# Designing a nanobody against a flavin reductase-like domain protein

The target, a flavin reductase-like domain protein from Hyphomicrobiales: MLICLQKTHEENQLFIRNAVFAVNTLAGSHQQLADAFSGRIGLTQDERFDLAAWDVLATGAPTLKGALAVFDCRVISVQDHSTHHVLFGEVVALRSNADEEALIYLNRRYHTLEL

The starting nanobody (VHH): DVQLVESGGGLVQAGGSLRVSCAASGRPSRILLMGWFRQAPGKEREFVAAIIRLLDSTYYADSVKGRFTISRDSAKNTVYLQMNSLKPEDTAVYYCAANKEVILSNIHSLGLYNYWGQGTQVTVSS

Co-folded model of the target and the binder:
Amino acid sequence: MLICLQKTHEENQLFIRNAVFAVNTLAGSHQQLADAFSGRIGLTQDERFDLAAWDVLATGAPTLKGALAVFDCRVISVQDHSTHHVLFGEVVALRSNADEEALIYLNRRYHTLEL
Amino acid sequence: DVQLVESGGGLVQAGGSLRVSCAASGRPSRILLMGWFRQAPGKEREFVAAIIRLLDSTYYADSVKGRFTISRDSAKNTVYLQMNSLKPEDTAVYYCAANKEVILSNIHSLGLYNYWGQGTQVTVSS
Repeated sequence: MLICLQKTHEENQLFIRNAVFAVNTLAGSHQQLADAFSGRIGLTQDERFDLAAWDVLATGAPTLKGALAVFDCRVISVQDHSTHHVLFGEVVALRSNADEEALIYLNRRYHTLEL
Repeated sequence: DVQLVESGGGLVQAGGSLRVSCAASGRPSRILLMGWFRQAPGKEREFVAAIIRLLDSTYYADSVKGRFTISRDSAKNTVYLQMNSLKPEDTAVYYCAANKEVILSNIHSLGLYNYWGQGTQVTVSS
């Protein structure tokens, strides 16, 4: 698993310092959560996390209850590429809840895809 | 919720082969981890093999590596254990097990698996 983090966003330094991250794929019911975490809504980080229920798997990274899938990762390398850091993560735990609709963001609109 | 049904157990001669199957029903799309455990008379239940749907990765106990193969048929929500070069010490009840989540370091642990089948007897005669 890899993620690309823009260097100029100070929040992204926590992923490098903590050396863990979780990827949560969103269900159709998660539109408000997607808007909150994308920065379109002027919320504090605490207010964003208050919008859902979270737990942990193996790394201590927050994992979304009700996500379609969770990939819990430990960072194994960080590469510096121009404006971004590329974090390579080893998947050390997973969760699946793929009996709900997928949330799709396309052409500035939300859609759902039945799985 | 999720139900697991094993089939394919039986009597086989040493050196022979047997395939056991585990079909998942109910809400099988929530199952990420499927595996096999076995229990011989008077012994504790032990890990045999596991497969992870999203990673397509397989895991084996050292005692069965090279002889047993776990595989999955996604269309049927069915997991197979192909057992080759069978030995009398492979005689056991084989249990299908599953879970909605995986911690990879704990894949051999009984406690990781929340769903269990009834078991199928495999007997290897000498």

The site centres on a target strand running from V91 to N97, followed by A98 and D99. Nearby are the target's strand residues A69 and F71 and its loop residues L57 and A58. Numbering is sequential along each chain and follows no antibody scheme.

In the starting design, the binder's CDR3 loop lies along the central strand, with K100, V102 and L104 making backbone hydrogen bonds to target S96, L94 and V92 respectively. CDR1 and CDR2 add side-chain contacts around this pairing.

All structures and effects described here come from computation, not from experiment. Each variant is made from the running best and compared with it, beginning with the starting design.

## CDR2 and CDR3 around target L94

Briefly, what does L55S do to binding? It is predicted to impair it. Binder L55, in CDR2, rests against target L94, one leucine against another. Serine is short and polar, so it probably leaves that hydrophobic surface poorly covered. The variant cannot be placed reliably on the target, which makes this an inference from the old contact alone.

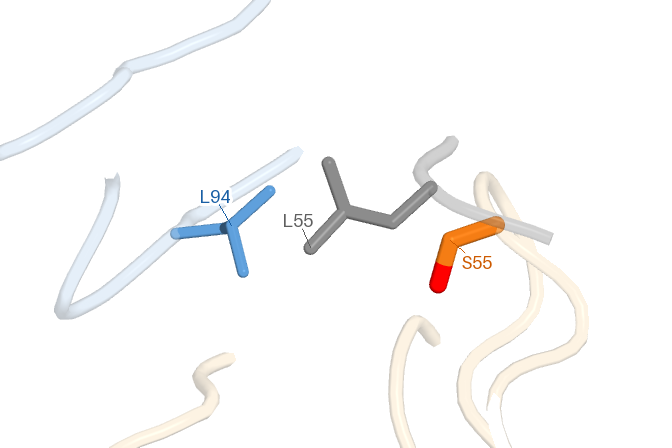
L55S beside target L94, with the old side chain in gray, the new one in orange and the target in blue. Throughout, dashed lines are the polar contacts of just the one model drawn; only those that persist from model to model count as bonds in the text.

Is R30K with L55H a good idea or a bad one for binding? A bad one: predicted binding drops. In the running best, R30 of CDR1 forms a salt bridge with target D99, while L55 covers target L94. Lysine keeps the positive charge with less reach, and histidine brings a polar ring to a hydrophobic contact. No dependable model of the complex emerges, and either mutation could be responsible.

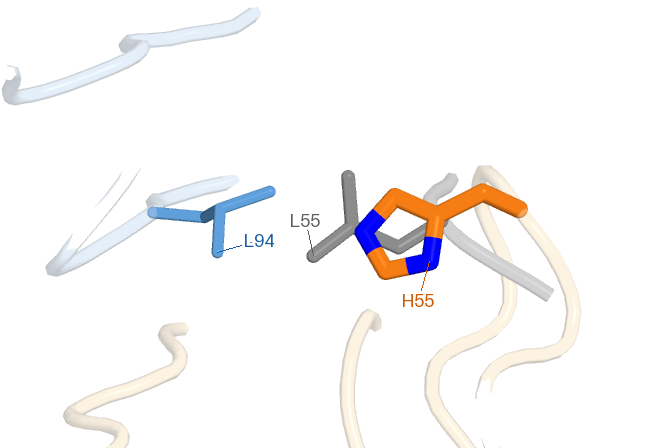
L55H beside target L94, with the variant laid onto the earlier design's pose.

What is the effect of I103Y with I107A on binding? Negative, by prediction. Both positions are in CDR3, where I103 only grazes target L57, A58, V92 and A93, and I107 has no lasting contact. Tyrosine may be too bulky beside the paired backbones, or alanine may remove support within the loop. The variant's placement is too uncertain to tell these apart.

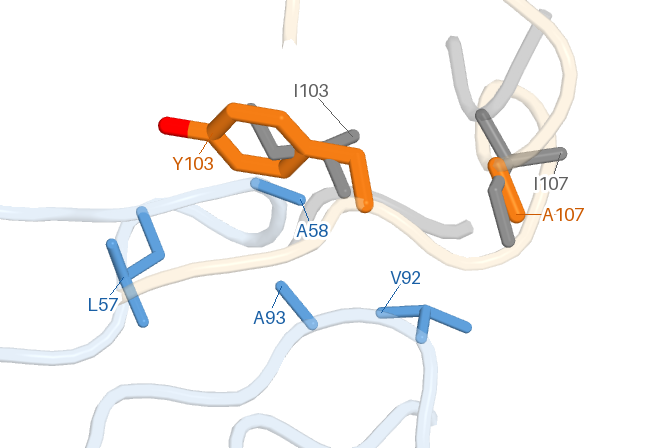
I103Y and I107A, shown with target L57, A58, V92 and A93.

Is the binder improved by R27G with I103F? It appears not; computed binding worsens. R27, in CDR1, has no regular partner on the target, though glycine could make its loop more flexible. Phenylalanine puts a ring where I103 brushes the target, this time without a hydroxyl. That hints at a problem of size or shape, but the mutations come together and the new contacts are unresolved.

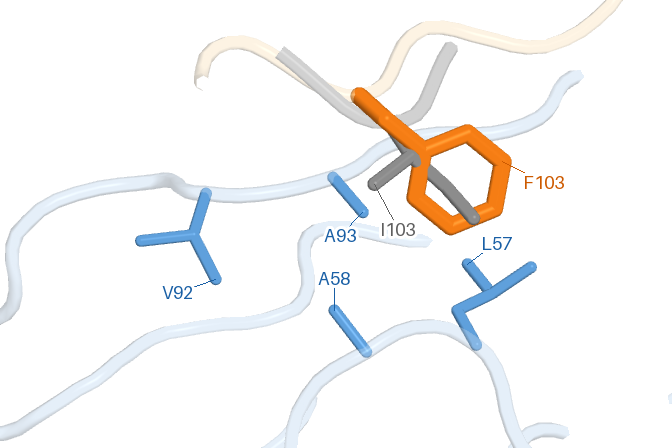
I103F near target L57, A58, V92 and A93.

## The patch at target F71 and L94

Does L54Y improve or worsen binding? It worsens it in the prediction. L54 of CDR2 lies against the ring of target F71. Aromatic rings can pair well, but they need room and a suitable angle, and the larger, stiffer tyrosine may have neither here. There is no trustworthy bound structure on which to check this.

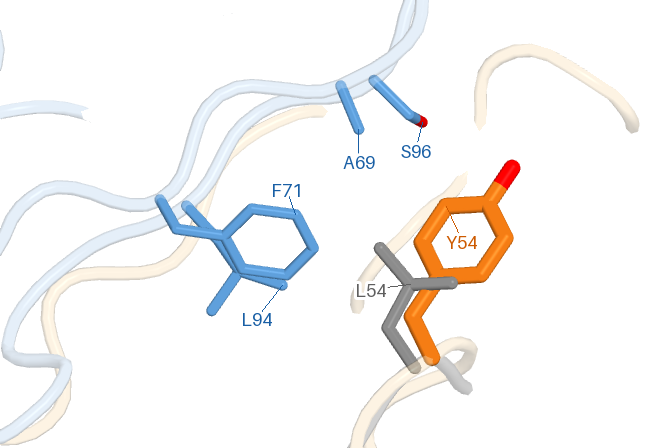
L54Y among target A69, F71, L94 and S96.

In short, how does L55F affect binding? It is expected to weaken it. Phenylalanine keeps this CDR2 position hydrophobic, yet leucine's contact with target L94 gives way to a complex with no well-defined arrangement. Taken with L55S, this suggests that the position needs leucine's shape as well as its nonpolar character.

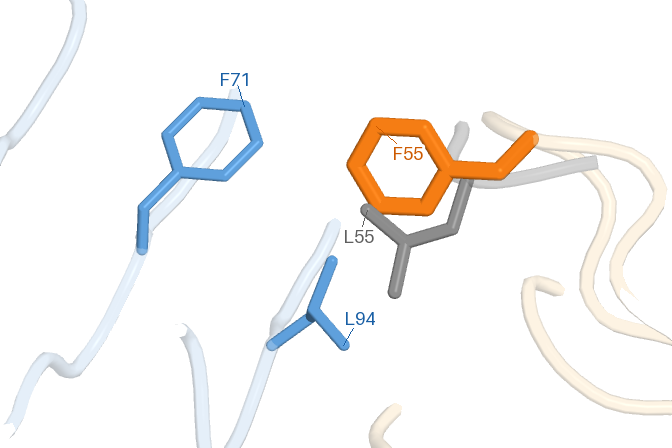
L55F beside target F71 and L94.

R30K with L54V: good idea or bad? Bad, as modelled affinity falls. The mutations alter the CDR1 side chain that pairs with target D99 and the CDR2 side chain that meets target F71. Valine is shorter than leucine and branches closer to the backbone, so it may fit differently. With the bound position in doubt and neither mutation tried alone, the cause stays open.

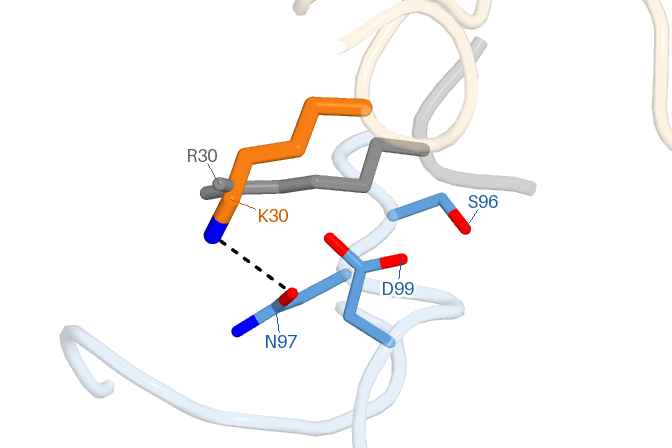
R30K near target S96, N97 and D99.

What is the effect of R30A with L54I? Negative, according to the computation. Alanine cannot form the salt bridge to target D99, and isoleucine offers target F71 the bulk of leucine with different branching. Even so small a change of shape could matter, but this pair does not isolate it, and the variant settles into no convincing complex.

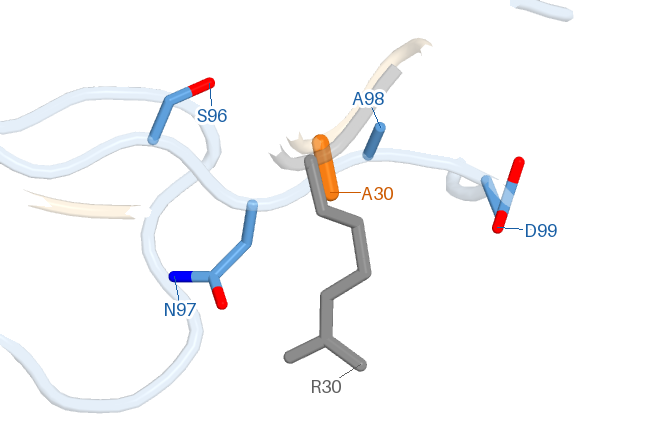
R30A near target S96, N97, A98 and D99.

## Along the target strand from V92 to S96

Do S29T and L104M together improve the binder? Apparently not; predicted binding declines. S29 of CDR1 only skims target S96, A98 and D99. L104 of CDR3 is more engaged, meeting target V92 through both a backbone hydrogen bond and its side chain. Methionine could make the same backbone bond, but its flexible side chain may anchor it less well. This is tentative, since threonine arrives with it and the new geometry is unclear.

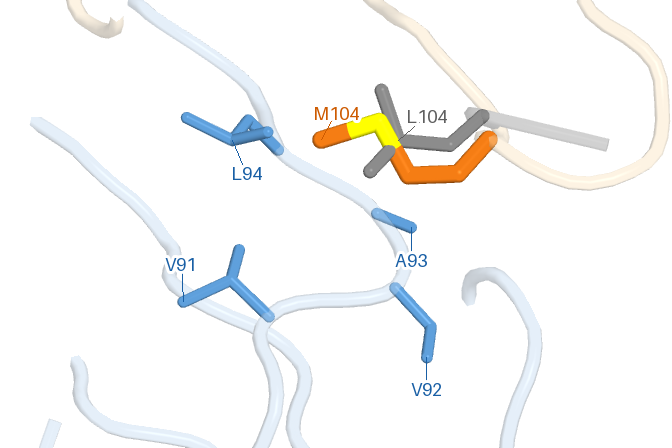
L104M beside target V91, V92, A93 and L94.

Can we tell whether L55P improves or worsens binding? It is predicted to worsen it. Proline lacks the reach that leucine uses to touch target L94, and its ring restricts the CDR2 backbone. Either could explain the result, though no reliable structure shows which. Leucine remains preferred over every replacement tried here.

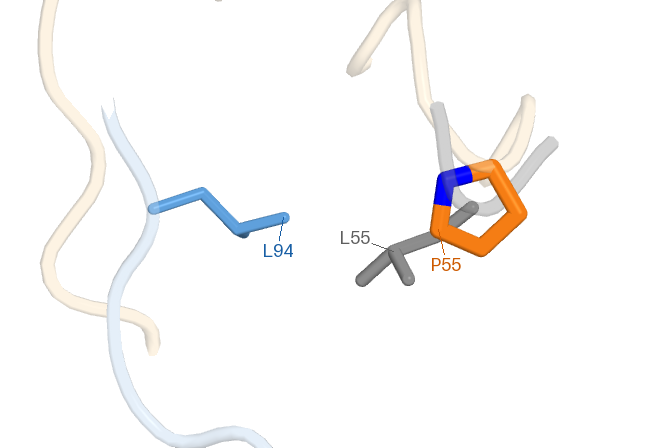
L55P beside target L94.

Briefly, what do R27Y and E101S do to binding? They impair it in the model. R27 of CDR1 makes no persistent contact, whereas E101 of CDR3 lies against target R95. A long, negatively charged side chain is a natural neighbour for arginine, and serine gives up both length and charge. That makes E101S the likelier cause, although the variant's contacts cannot be read and R27Y may contribute.

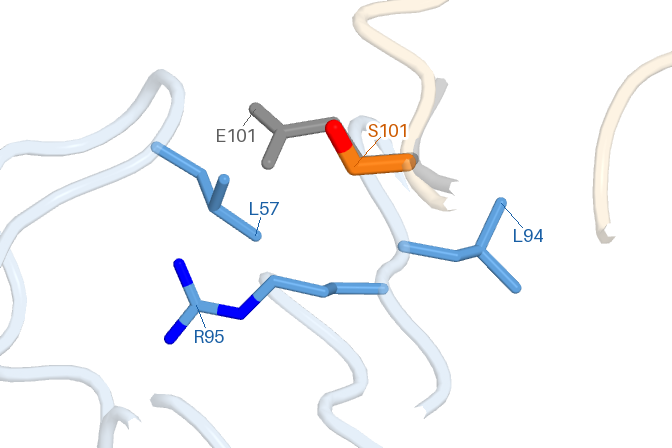
E101S with target L57, L94 and R95.

Is R53T a good or a bad idea? A bad one, with lower expected affinity. R53 reaches from CDR2 to form a hydrogen bond with target S96. Threonine can make hydrogen bonds too, but is probably too short to span this gap. How the variant would sit on the target is uncertain, and the starting design remains the running best.

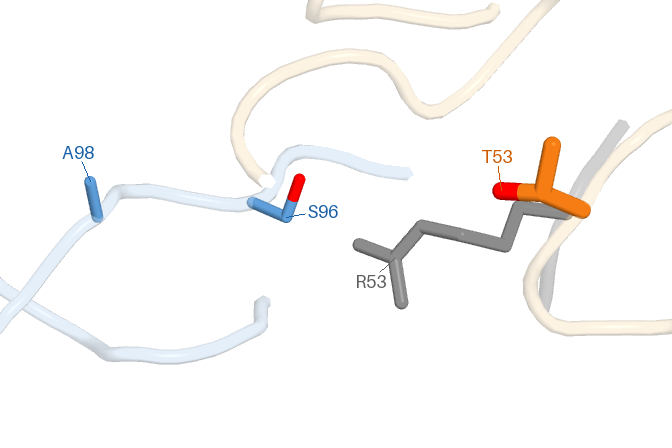
R53T near target S96 and A98.

## CDR1 and the end of the strand

How do R30A and L32Y affect binding? Negatively, as computed. L32 of CDR1 nestles against target L94, R95 and S96, where a tyrosine ring may crowd the strand. Alanine also removes the charge that R30 presents to target D99. The prediction yields no credible bound arrangement, so the two effects cannot be separated.

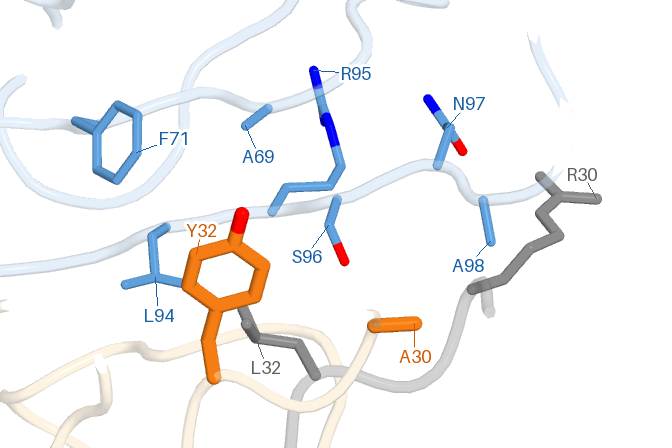
L32Y and R30A with target A69, F71 and the stretch from L94 to A98.

Is the binder improved by P28N with R30V? It appears so; predicted binding strengthens. P28 has no stable contact, while the new N28 lightly touches target A98. V30 gives up arginine's salt bridge to target D99 and sits against A98 instead, a small hydrophobic side chain meeting a methyl group.

The salt bridge is therefore dispensable in this setting, perhaps because exposed charges are already well served by water. Removing proline may also let CDR1 adjust, so neither mutation takes sole credit. Both are carried into the new running best.

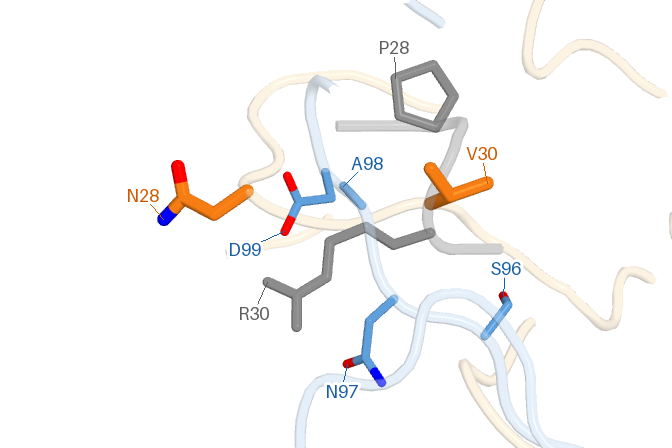
R30V and P28N near target S96, N97, A98 and D99.

Does S29V with L32N improve or worsen binding? It worsens modelled binding. Position 29 now has no consistent target contact, as either serine or valine. L32 in the running best leans on target L94 and R95; N32 keeps the L94 contact, loses R95 and adds a hydrogen bond to target S96.

CDR3 changes too. E101 gains a contact with target L57, but K100 loses its backbone bond to target S96, and L104 loses a contact it has with target L94 in the running best. The new polar bond seems to come at the expense of the strand pairing, and neither mutation is kept.

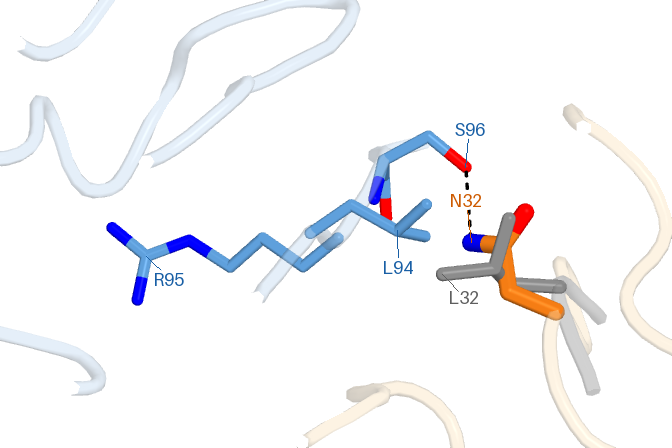
L32N beside target L94, R95 and S96.

## The CDR3 loop

In brief, what does K100H do to binding? It is predicted to improve it. Lysine and histidine make the same backbone hydrogen bond to target S96, so the contacts do not explain the gain. One possibility is that a more compact, largely uncharged side chain suits the loop better. The mutation is made alone, so the credit is its own, and H100 joins the running best.

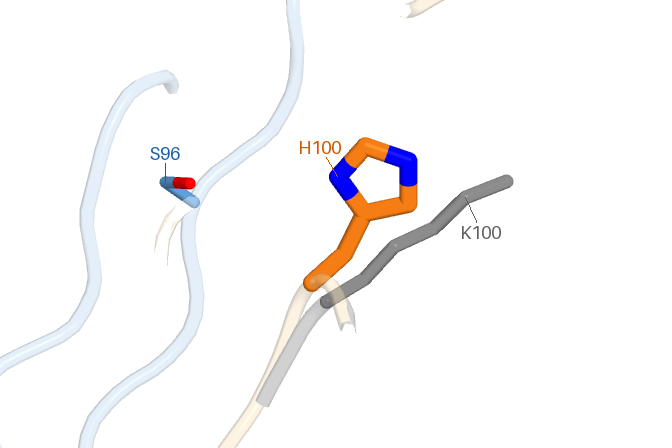
K100H beside target S96.

H108G with L112Q: good idea or bad for binding? Good, as computed affinity rises. Neither CDR3 position holds a contact with the target, before or after. Elsewhere in the loop, however, I103 now settles against target A58. Glycine permits more backbone conformations and glutamine is more at home in water than leucine, so the pair may act indirectly through the shape of the loop. Their separate shares are unknown, and both are carried forward.

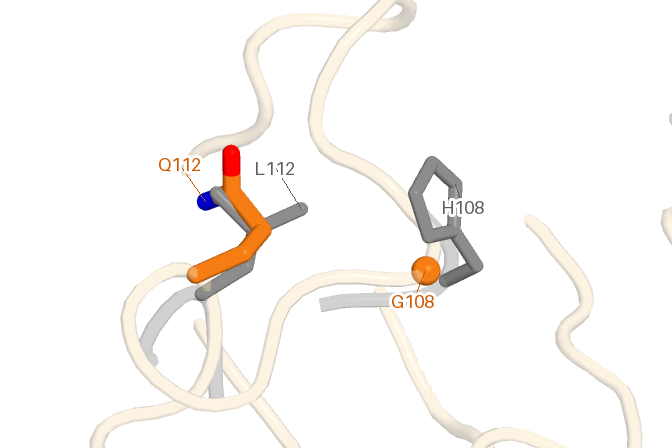
H108G and L112Q, with no target residue close enough to be drawn.

What is the effect of L54V with I103Y? Negative, and by a large predicted margin. In CDR2, V54 keeps leucine's contact with target F71 and adds target L94. In CDR3, Y103 spreads across target L57, A58 and A93, where isoleucine rests only on A58. Meanwhile, binder E101 loses the salt bridge it makes with target R95 in the running best.

Touching more of the target does not ensure a better fit. The ring may shift CDR3 enough to break the charge pair, which would agree with the other aromatic variants at position 103. However, L54V also appears in an earlier losing pair, so the blame cannot be assigned. Neither mutation is kept.

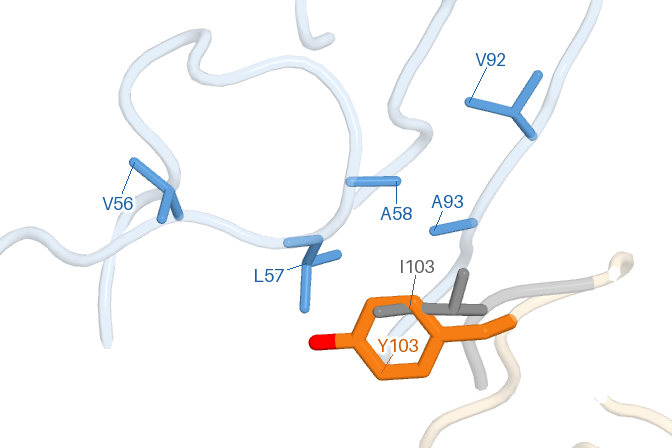
I103Y among target V56, L57, A58, V92 and A93.

## The whole interface

The best design overall: DVQLVESGGGLVQAGGSLRVSCAASGRNSVILLMGWFRQAPGKEREFVAAIIRLLDSTYYADSVKGRFTISRDSAKNTVYLQMNSLKPEDTAVYYCAANHEVILSNIGSLGQYNYWGQGTQVTVSS

It carries P28N, R30V, K100H, H108G and L112Q. Its predicted binding is far better than that of the starting design, and its interface is modelled with moderate confidence.

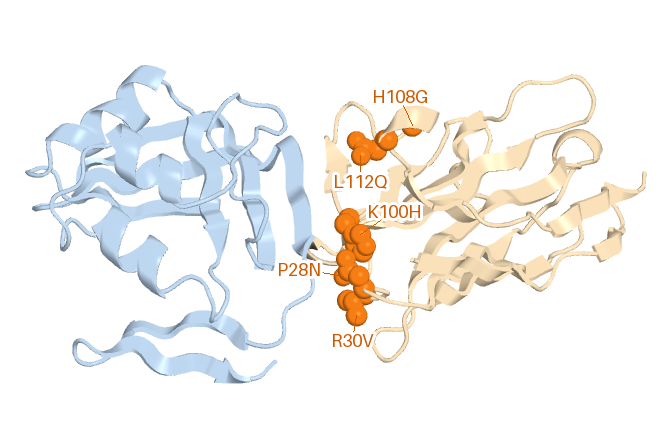
The whole final complex, with the target in pale blue, the binder in pale orange and the side chains that differ from the start as orange spheres.

## What this target wants from a binder

The predictions favor a CDR3 that pairs backbone to backbone with the target strand, holding H100, V102 and L104 against target S96, L94 and V92. Aliphatic side chains at binder positions 102 to 104 cover target L94, A58 and V92, while an acidic residue at 101 complements target R95. Histidine is preferred to lysine at 100, and G108 with Q112 helps as a pair without directly engaging the target.

Around this core, the predictions favor leucines at binder positions 32, 54 and 55 for the hydrophobic surface of target F71 and L94, and a long hydrogen-bonding arginine at 53 for target S96. In CDR1, N28 with V30 beside target A98 does better than the original proline and arginine with their salt bridge to D99.

The clearest things to avoid, each tried alone, are serine, proline or phenylalanine at binder position 55, tyrosine at 54 and threonine at 53. Paired mutations also argue, less firmly, against aromatic rings at 103, tyrosine or asparagine at 32, valine or isoleucine at 54, serine at 101 and methionine at 104. Added contacts are not favored when they come with a loss of the backbone pairing or of the salt bridge to target R95.